The target was UPF0250 protein BUCNMO_368 from Enterobacterales: MEKKLKSMLTFPCSFTYKIIGTANPELVDNIIKVIQLQIPGDYTPQIKSSNKGNYISISVTIHANNLFQIKNLYYELSKINMVKIIF

The starting antibody Fv, numbered sequentially along each chain: VH: QVQLQESGPGLVKPSETLSLTCTVSGGSIDDYLWSWIRQPPGKGLEWIGYIFGDDITSYNPSLRSRVTISVDTSKNQFSLKLSSVTAADTAVYYCARSSLPQSPLNGEDVIWGQGTMVTVSS VL: DIQMTQSPSSLSASVGDRVTITCQASQDIGDRLNWYQQKPGKAPKLLIYDASKLQTGVPSRFSGSGSGTDFTFTISSLQPEDIATYYCQQDFMGLVTFGLGTKVDIK

Co-folded model of the target and the binder:
Amino acid sequence: MEKKLKSMLTFPCSFTYKIIGTANPELVDNIIKVIQLQIPGDYTPQIKSSNKGNYISISVTIHANNLFQIKNLYYELSKINMVKIIF
Amino acid sequence: QVQLQESGPGLVKPSETLSLTCTVSGGSIDDYLWSWIRQPPGKGLEWIGYIFGDDITSYNPSLRSRVTISVDTSKNQFSLKLSSVTAADTAVYYCARSSLPQSPLNGEDVIWGQGTMVTVSS
Amino acid sequence: DIQMTQSPSSLSASVGDRVTITCQASQDIGDRLNWYQQKPGKAPKLLIYDASKLQTGVPSRFSGSGSGTDFTFTISSLQPEDIATYYCQQDFMGLVTFGLGTKVDIK
């Protein structure tokens, strides 16, 4: 888990989160706001709807300088009520 | 109303592939997590993995290299394949349906199959 | 991989006793912790989700508390039908881990 991430990643690096959440227009904005607070930048998330349209899948790539940024963003993103799963 | 039923061989030889099917009746496969969980005799529960929709999977890291979970929407079924089995893979295998974590449907829609015993015998 | 340390592994108590089971996660998982009951020969049953929320139809004597790394499951007044094994389960970061279980018996 944490040891695997350390041994598999060389920093700085690109890291992609895949997030599943409710199909709500505010979800993507809330995700980007959380990322911007820690890693300011221009983000172009990729969005895909579920078959019934109740959920969306969001892929967003960050440039991480260390493992702490990756772990902290997982934690902060998980606090968004509309976020259900972060891969 | 929604019911899940595991099916497959009860006996599998070492080094072969364990293959199980979960048939879903009284509902459709969309918008839920469809999971496989196992329990060796006298031991605790071990999550194997889940699938969301027909292509988004997550697998237990200790099993990931040997596990495939897939959906056959035409049969309203999802399946487990676990390759290269050993005696350590002997367990009761459960399929289950759950809501996404923190979903409004969370908790109310957790449904388990009855479980099926799979023995790996040399 | 998030490890779940559940204790005790077993306990015996009298009807009416307060029973407490704990789980520790190897890292902060917020409130992403569920509690399951499993009776012999049966599939597990969800009792508590998101650390403290009671599943529909579950008696109010069952409760959960905690956040971060330390979680507690309580049966306020043990009943004969509560003989079972109880498991904590985390679902943080798209992976699922069960604790090893706590077997609860009546004296």

All structures and binding effects here were predicted from modelled interfaces, and none was measured.

## Step 1: heavy 53

The change was G to E at heavy position 53, in CDR-H2. Honestly, the mutant looked like an improvement in predicted binding. Glycine had made no steady contact, whereas glutamate lay against target loop residues S50 and N51 and hydrogen-bonded to N51, including its backbone. The pose shifted, and heavy D30 also bonded to N51, suggesting that this loop welcomed hydrogen-bond acceptors. E53 was kept.

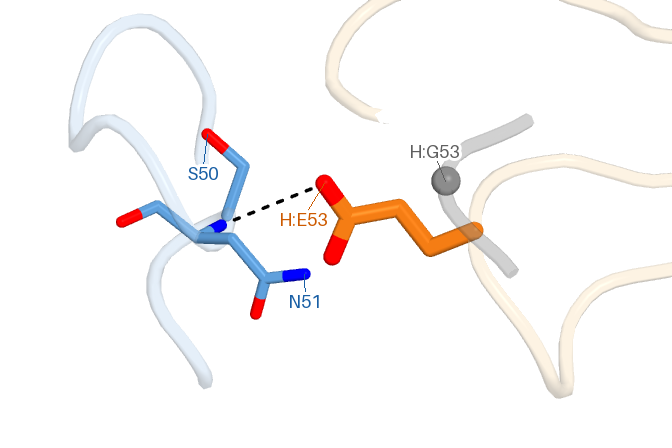
G to E at heavy position 53 beside target S50 and N51, with the old side chain gray, the new one orange and target residues blue. Throughout, dashed lines are the polar contacts of just the one model drawn; a bond that most other predictions lack is treated as absent in the text.

## Step 2: heavy 30 and 100, light 94

The binder was altered by D to I at heavy position 30, L to T at heavy 100 and G to P at light 94. Its predicted grip loosened sharply. D30 had bonded to target N51, L100 had rested on target I20, Y55 and K84, and G94 had only grazed the target. The variant could not be placed reliably, and no single change could be blamed.

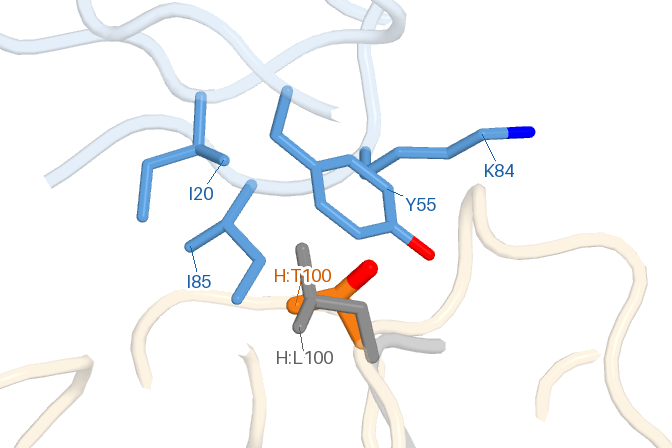
L to T at heavy position 100, overlaid on the earlier pose near target I20, Y55, K84 and I85.

## Step 3: heavy 56

Swapping I to S at heavy position 56, in CDR-H2, left a much stronger predicted binder. Isoleucine had leaned on target K18, I20 and F87. Serine retained the F87 contact and hydrogen-bonded to K18, while heavy D54 gained a salt bridge to that lysine, although heavy D55 lost one to target K48. A small polar residue probably suited the charged end of K18 better. S56 was carried forward.

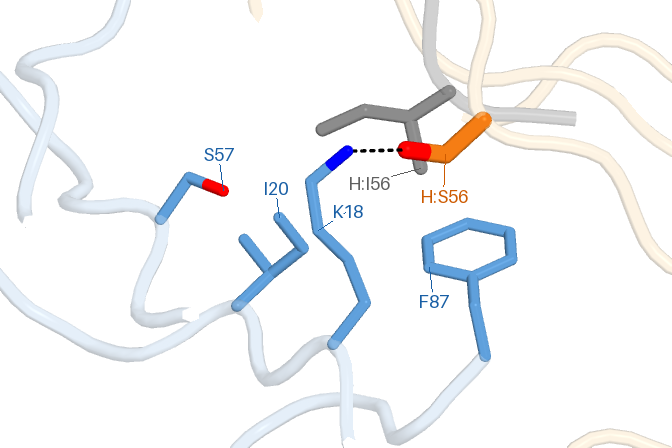
I to S at heavy position 56, with target K18, I20, S57 and F87.

## Step 4: heavy 31

D to L at heavy position 31, in CDR-H1, appeared highly detrimental to predicted binding. Aspartate had hydrogen-bonded to target N54 and sat against K52 and Y55. Leucine's side chain could not supply that bond, a plausible reason why no dependable pose emerged.

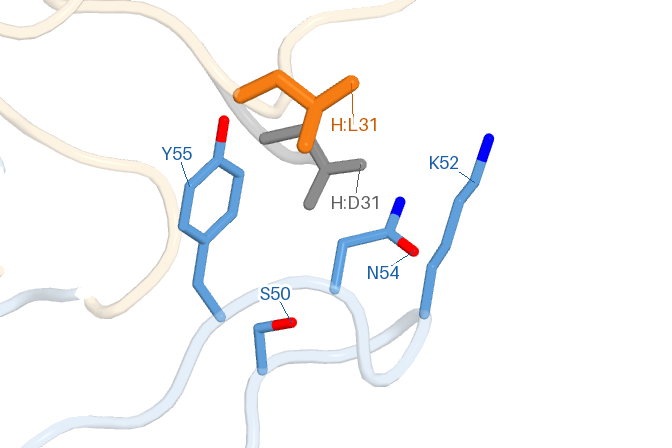
D to L at heavy position 31, near target S50, K52, N54 and Y55.

## Step 5: heavy 102, light 30 and 91

With Q to K at heavy position 102, G to R at light 30 and D to E at light 91, the binder likely ranked above the parent sequence in modelled binding. Q102 had bonded through its backbone to target K84; lysine instead reached the backbone of target S78, I80 and V83. Light R30 bonded to S78 where glycine had made no steady contact, and light 91 stayed unengaged. Long, positive donors plausibly suited the carbonyls near this helix end, though their effects were not separated. All three changes were kept.

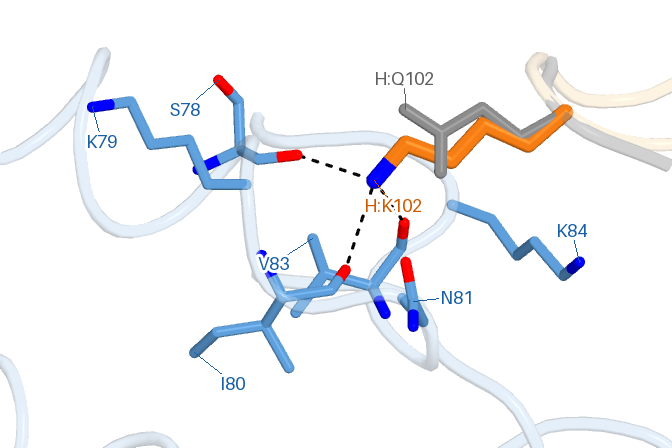
Q to K at heavy position 102, with target residues S78 through N81, V83 and K84.

## Step 6: heavy 28 and 53, light 93

S to E at heavy position 28, E to R at heavy 53 and M to I at light 93 were together a large loss for predicted binding. Heavy 28 had been peripheral. R53 still touched target N51 but lacked glutamate's hydrogen bonds, and heavy D30 and D31 lost theirs to N51 and N54. Light I93 lost methionine's backbone bond to target Y74 and its contact with Y75. Disruption at either site could have contributed.

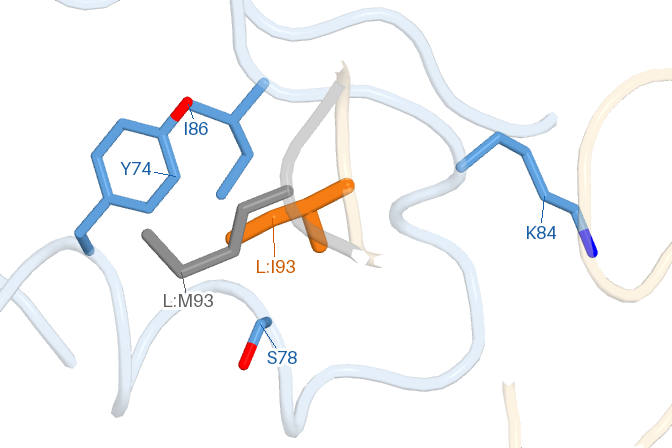
M to I at light position 93, with the old binder overlaid on the new pose near target Y74, S78, K84 and I86.

## Step 7: heavy 30, 57 and 102

This step combined D to T at heavy position 30, T to V at heavy 57 and K to L at heavy 102. Honestly, the prediction looked like a setback. T30 held target N51 only through its own backbone, position 57 still just brushed target F87, and L102 lost lysine's bonds to the target backbone. The pose shifted too. The lost polar contacts were plausible causes, but neither site was tested alone.

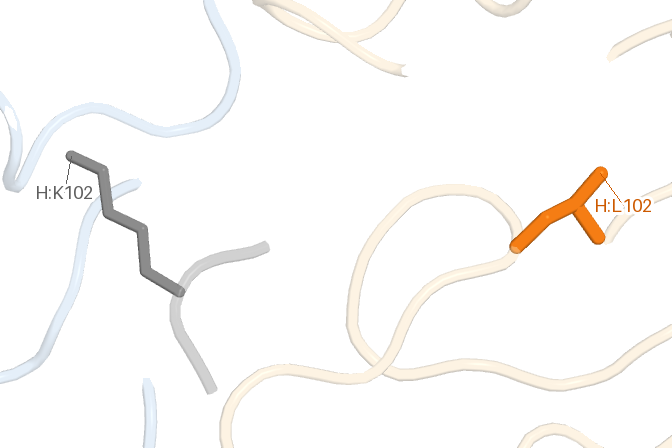
K to L at heavy position 102, with the old binder overlaid on the new pose and no target residue near enough to draw.

## Step 8: light 93

The binder was altered by M to F at light position 93, in CDR-L3. Its modelled grip stayed about as it was. Phenylalanine kept contact with target Y74 and Y75 and reached M1, and light D28 gained a bond to Y75, but the backbone bond to Y74 disappeared. These effects may have cancelled, and the parent sequence stayed.

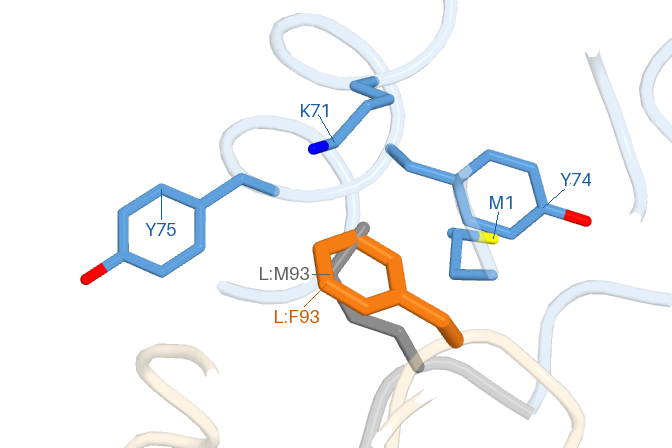
M to F at light position 93, among target M1, K71, Y74 and Y75.

## Step 9: heavy 33

Swapping L to E at heavy position 33, in CDR-H1, left a far weaker predicted binder. Leucine had packed against I85 on a target strand, while glutamate found no steady partner. The pose moved and heavy D30 released target N51. A charge probably fitted poorly at this hydrophobic contact.

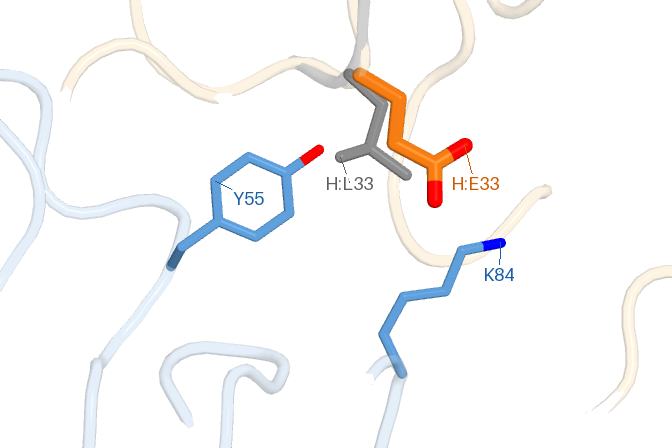
L to E at heavy position 33, with the old binder overlaid on the new pose near target Y55 and K84.

## Step 10: heavy 33

L to Y at heavy position 33 appeared very damaging to computed binding. Leucine's contact with target I85 gave way to a complex that could not be modelled with confidence. Together with the glutamate result, this suggested a site needing a nonpolar side chain of modest size.

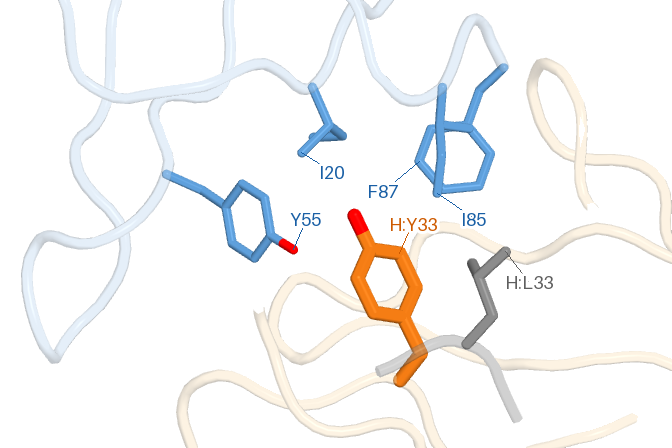
L to Y at heavy position 33, near target I20, Y55, I85 and F87.

## Step 11: heavy 104

With P to A at heavy position 104, in CDR-H3, the binder likely ranked alongside the parent sequence in predicted binding. Neither residue touched the target steadily, which probably explained the indifference. Proline stayed.

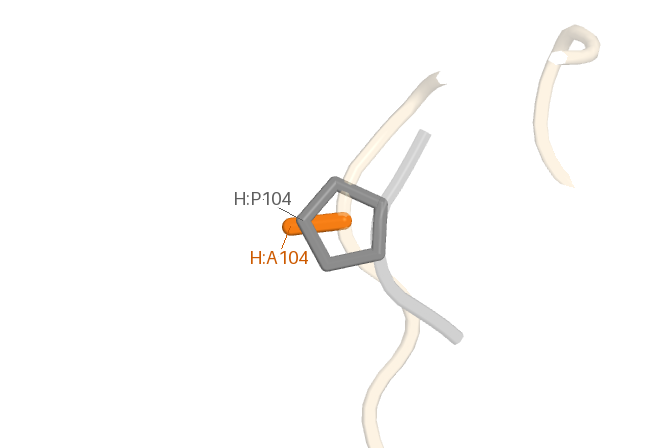
P to A at heavy position 104, with no target residue near enough to draw.

## Step 12: heavy 101 and 108, light 93

P to D at heavy position 101, E to D at heavy 108 and M to Y at light 93 were jointly a gain for predicted binding. Proline had touched target I85; aspartate formed a salt bridge with K84 and a hydrogen bond to Y55, while heavy L100 picked up I85. Light Y93 reached target M1 and K71 and retained the backbone bond to Y74 that phenylalanine had lost. Heavy 108 remained unengaged, and heavy K102 lost its bond to S78. The new charge pair may have helped, but credit could not be divided. All three changes were kept.

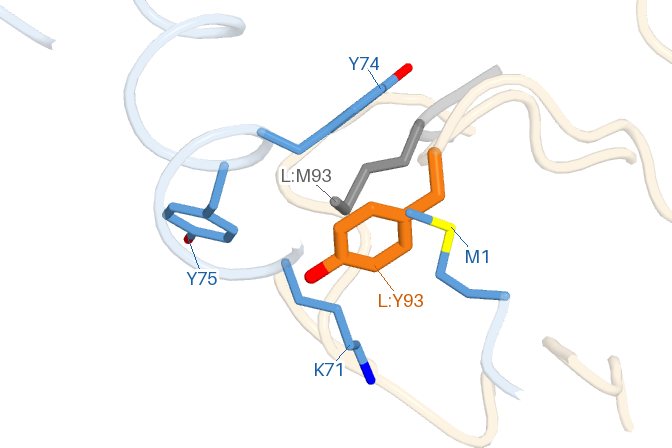
M to Y at light position 93, among target M1, K71, Y74 and Y75.

## Step 13: heavy 57 and 100, light 30

The changes were T to V at heavy position 57, L to N at heavy 100 and R to Q at light 30. Honestly, this mutant looked like a step backward in modelled binding. Position 57 remained marginal. N100 kept target I85 but lost leucine's packing on Y55 and K84, and heavy D101 lost its Y55 bond. Light Q30 bonded to the backbone of target Y75 but gave up arginine's hold on S78 and K79. Either loss could have mattered.

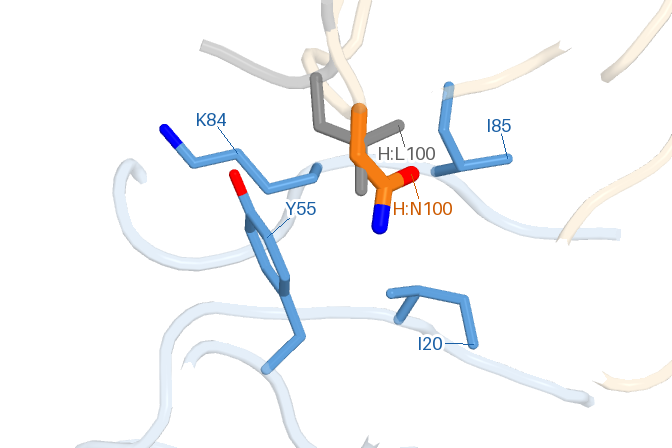
L to N at heavy position 100, with target I20, Y55, K84 and I85.

## Step 14: heavy 31

The binder was altered by D to N at heavy position 31. Its predicted grip was essentially unchanged. Asparagine lost contact with target K52 but preserved the N54 hydrogen bond and Y55 packing. Given the leucine result, hydrogen bonding seemed to matter more here than charge. The parent sequence retained D31.

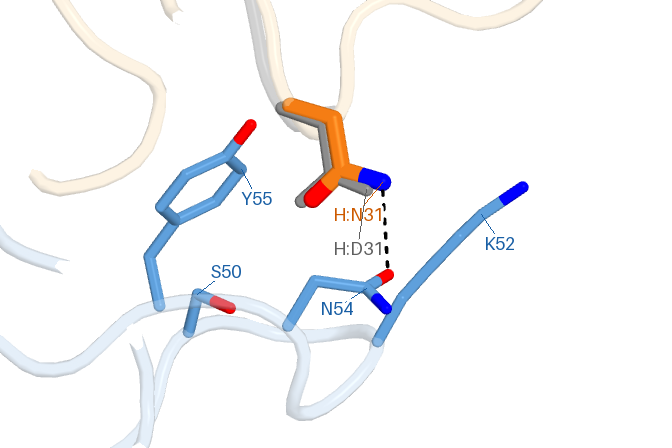
D to N at heavy position 31, near target S50, K52, N54 and Y55.

## Step 15: heavy 56, light 93 and 95

Swapping S to H at heavy position 56, Y to N at light 93 and L to I at light 95 left a much weaker predicted binder. H56 bonded to target S57 instead of K18, and heavy D54 lost its K18 salt bridge. Light N93 scarcely reached target Y74, which tyrosine had held, and light I95 lost leucine's contact with target K4. Both chains gave up contacts, so the cause remained unresolved.

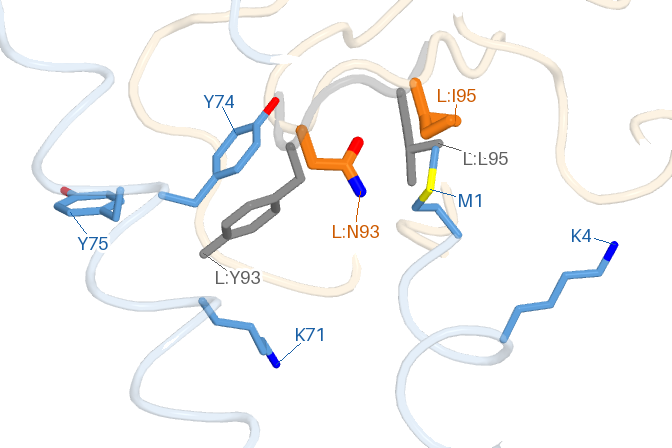
Y to N at light position 93 and L to I at light 95, near target M1, K4, K71, Y74 and Y75.

## The best design and the target's preferences

The best design came from step 12. It had a confidently modelled interface and was predicted to bind far better than the start: VH: QVQLQESGPGLVKPSETLSLTCTVSGGSIDDYLWSWIRQPPGKGLEWIGYIFEDDSTSYNPSLRSRVTISVDTSKNQFSLKLSSVTAADTAVYYCARSSLDKSPLNGDDVIWGQGTMVTVSS VL: DIQMTQSPSSLSASVGDRVTITCQASQDIRDRLNWYQQKPGKAPKLLIYDASKLQTGVPSRFSGSGSGTDFTFTISSLQPEDIATYYCQQEFYGLVTFGLGTKVDIK

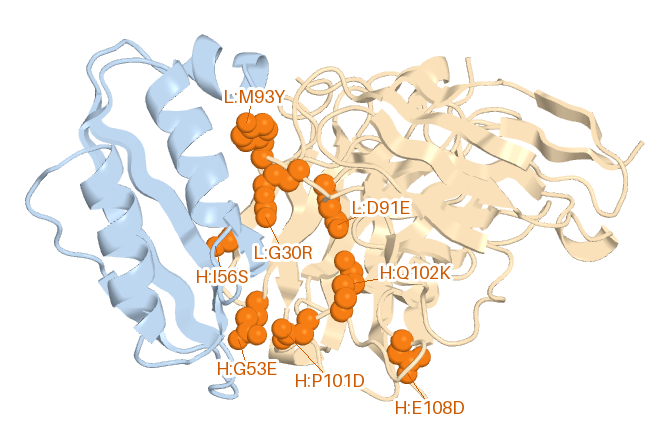
The final complex, with the target pale blue, the binder pale orange and side chains that differ from the start as orange spheres.

On the heavy chain, the predictions favored hydrogen-bonding side chains at 30, 31 and 53 facing the target's N51 to N54 loop, and a small polar residue at 56 beside D54 to engage target K18. They favored leucine at 33, with heavy Y50, F52 and L100 covering the target surface around I20, Y55, I85 and F87. Heavy D101 paired with target K84, although its support, like that for heavy K102, came only from combined changes.

On the light chain, the favored arrangement held the target's Y74 to K79 helix with D28, R30, F92 and a large residue at 93. Methionine and phenylalanine performed alike at 93, and tyrosine featured in the best design.

The clearest things to avoid, by prediction, were a charge or a bulky ring at heavy 33 and leucine in place of the polar residue at heavy 31. Combinations that broke the bonds to target N51, K18 or S78 also tended to fare worse.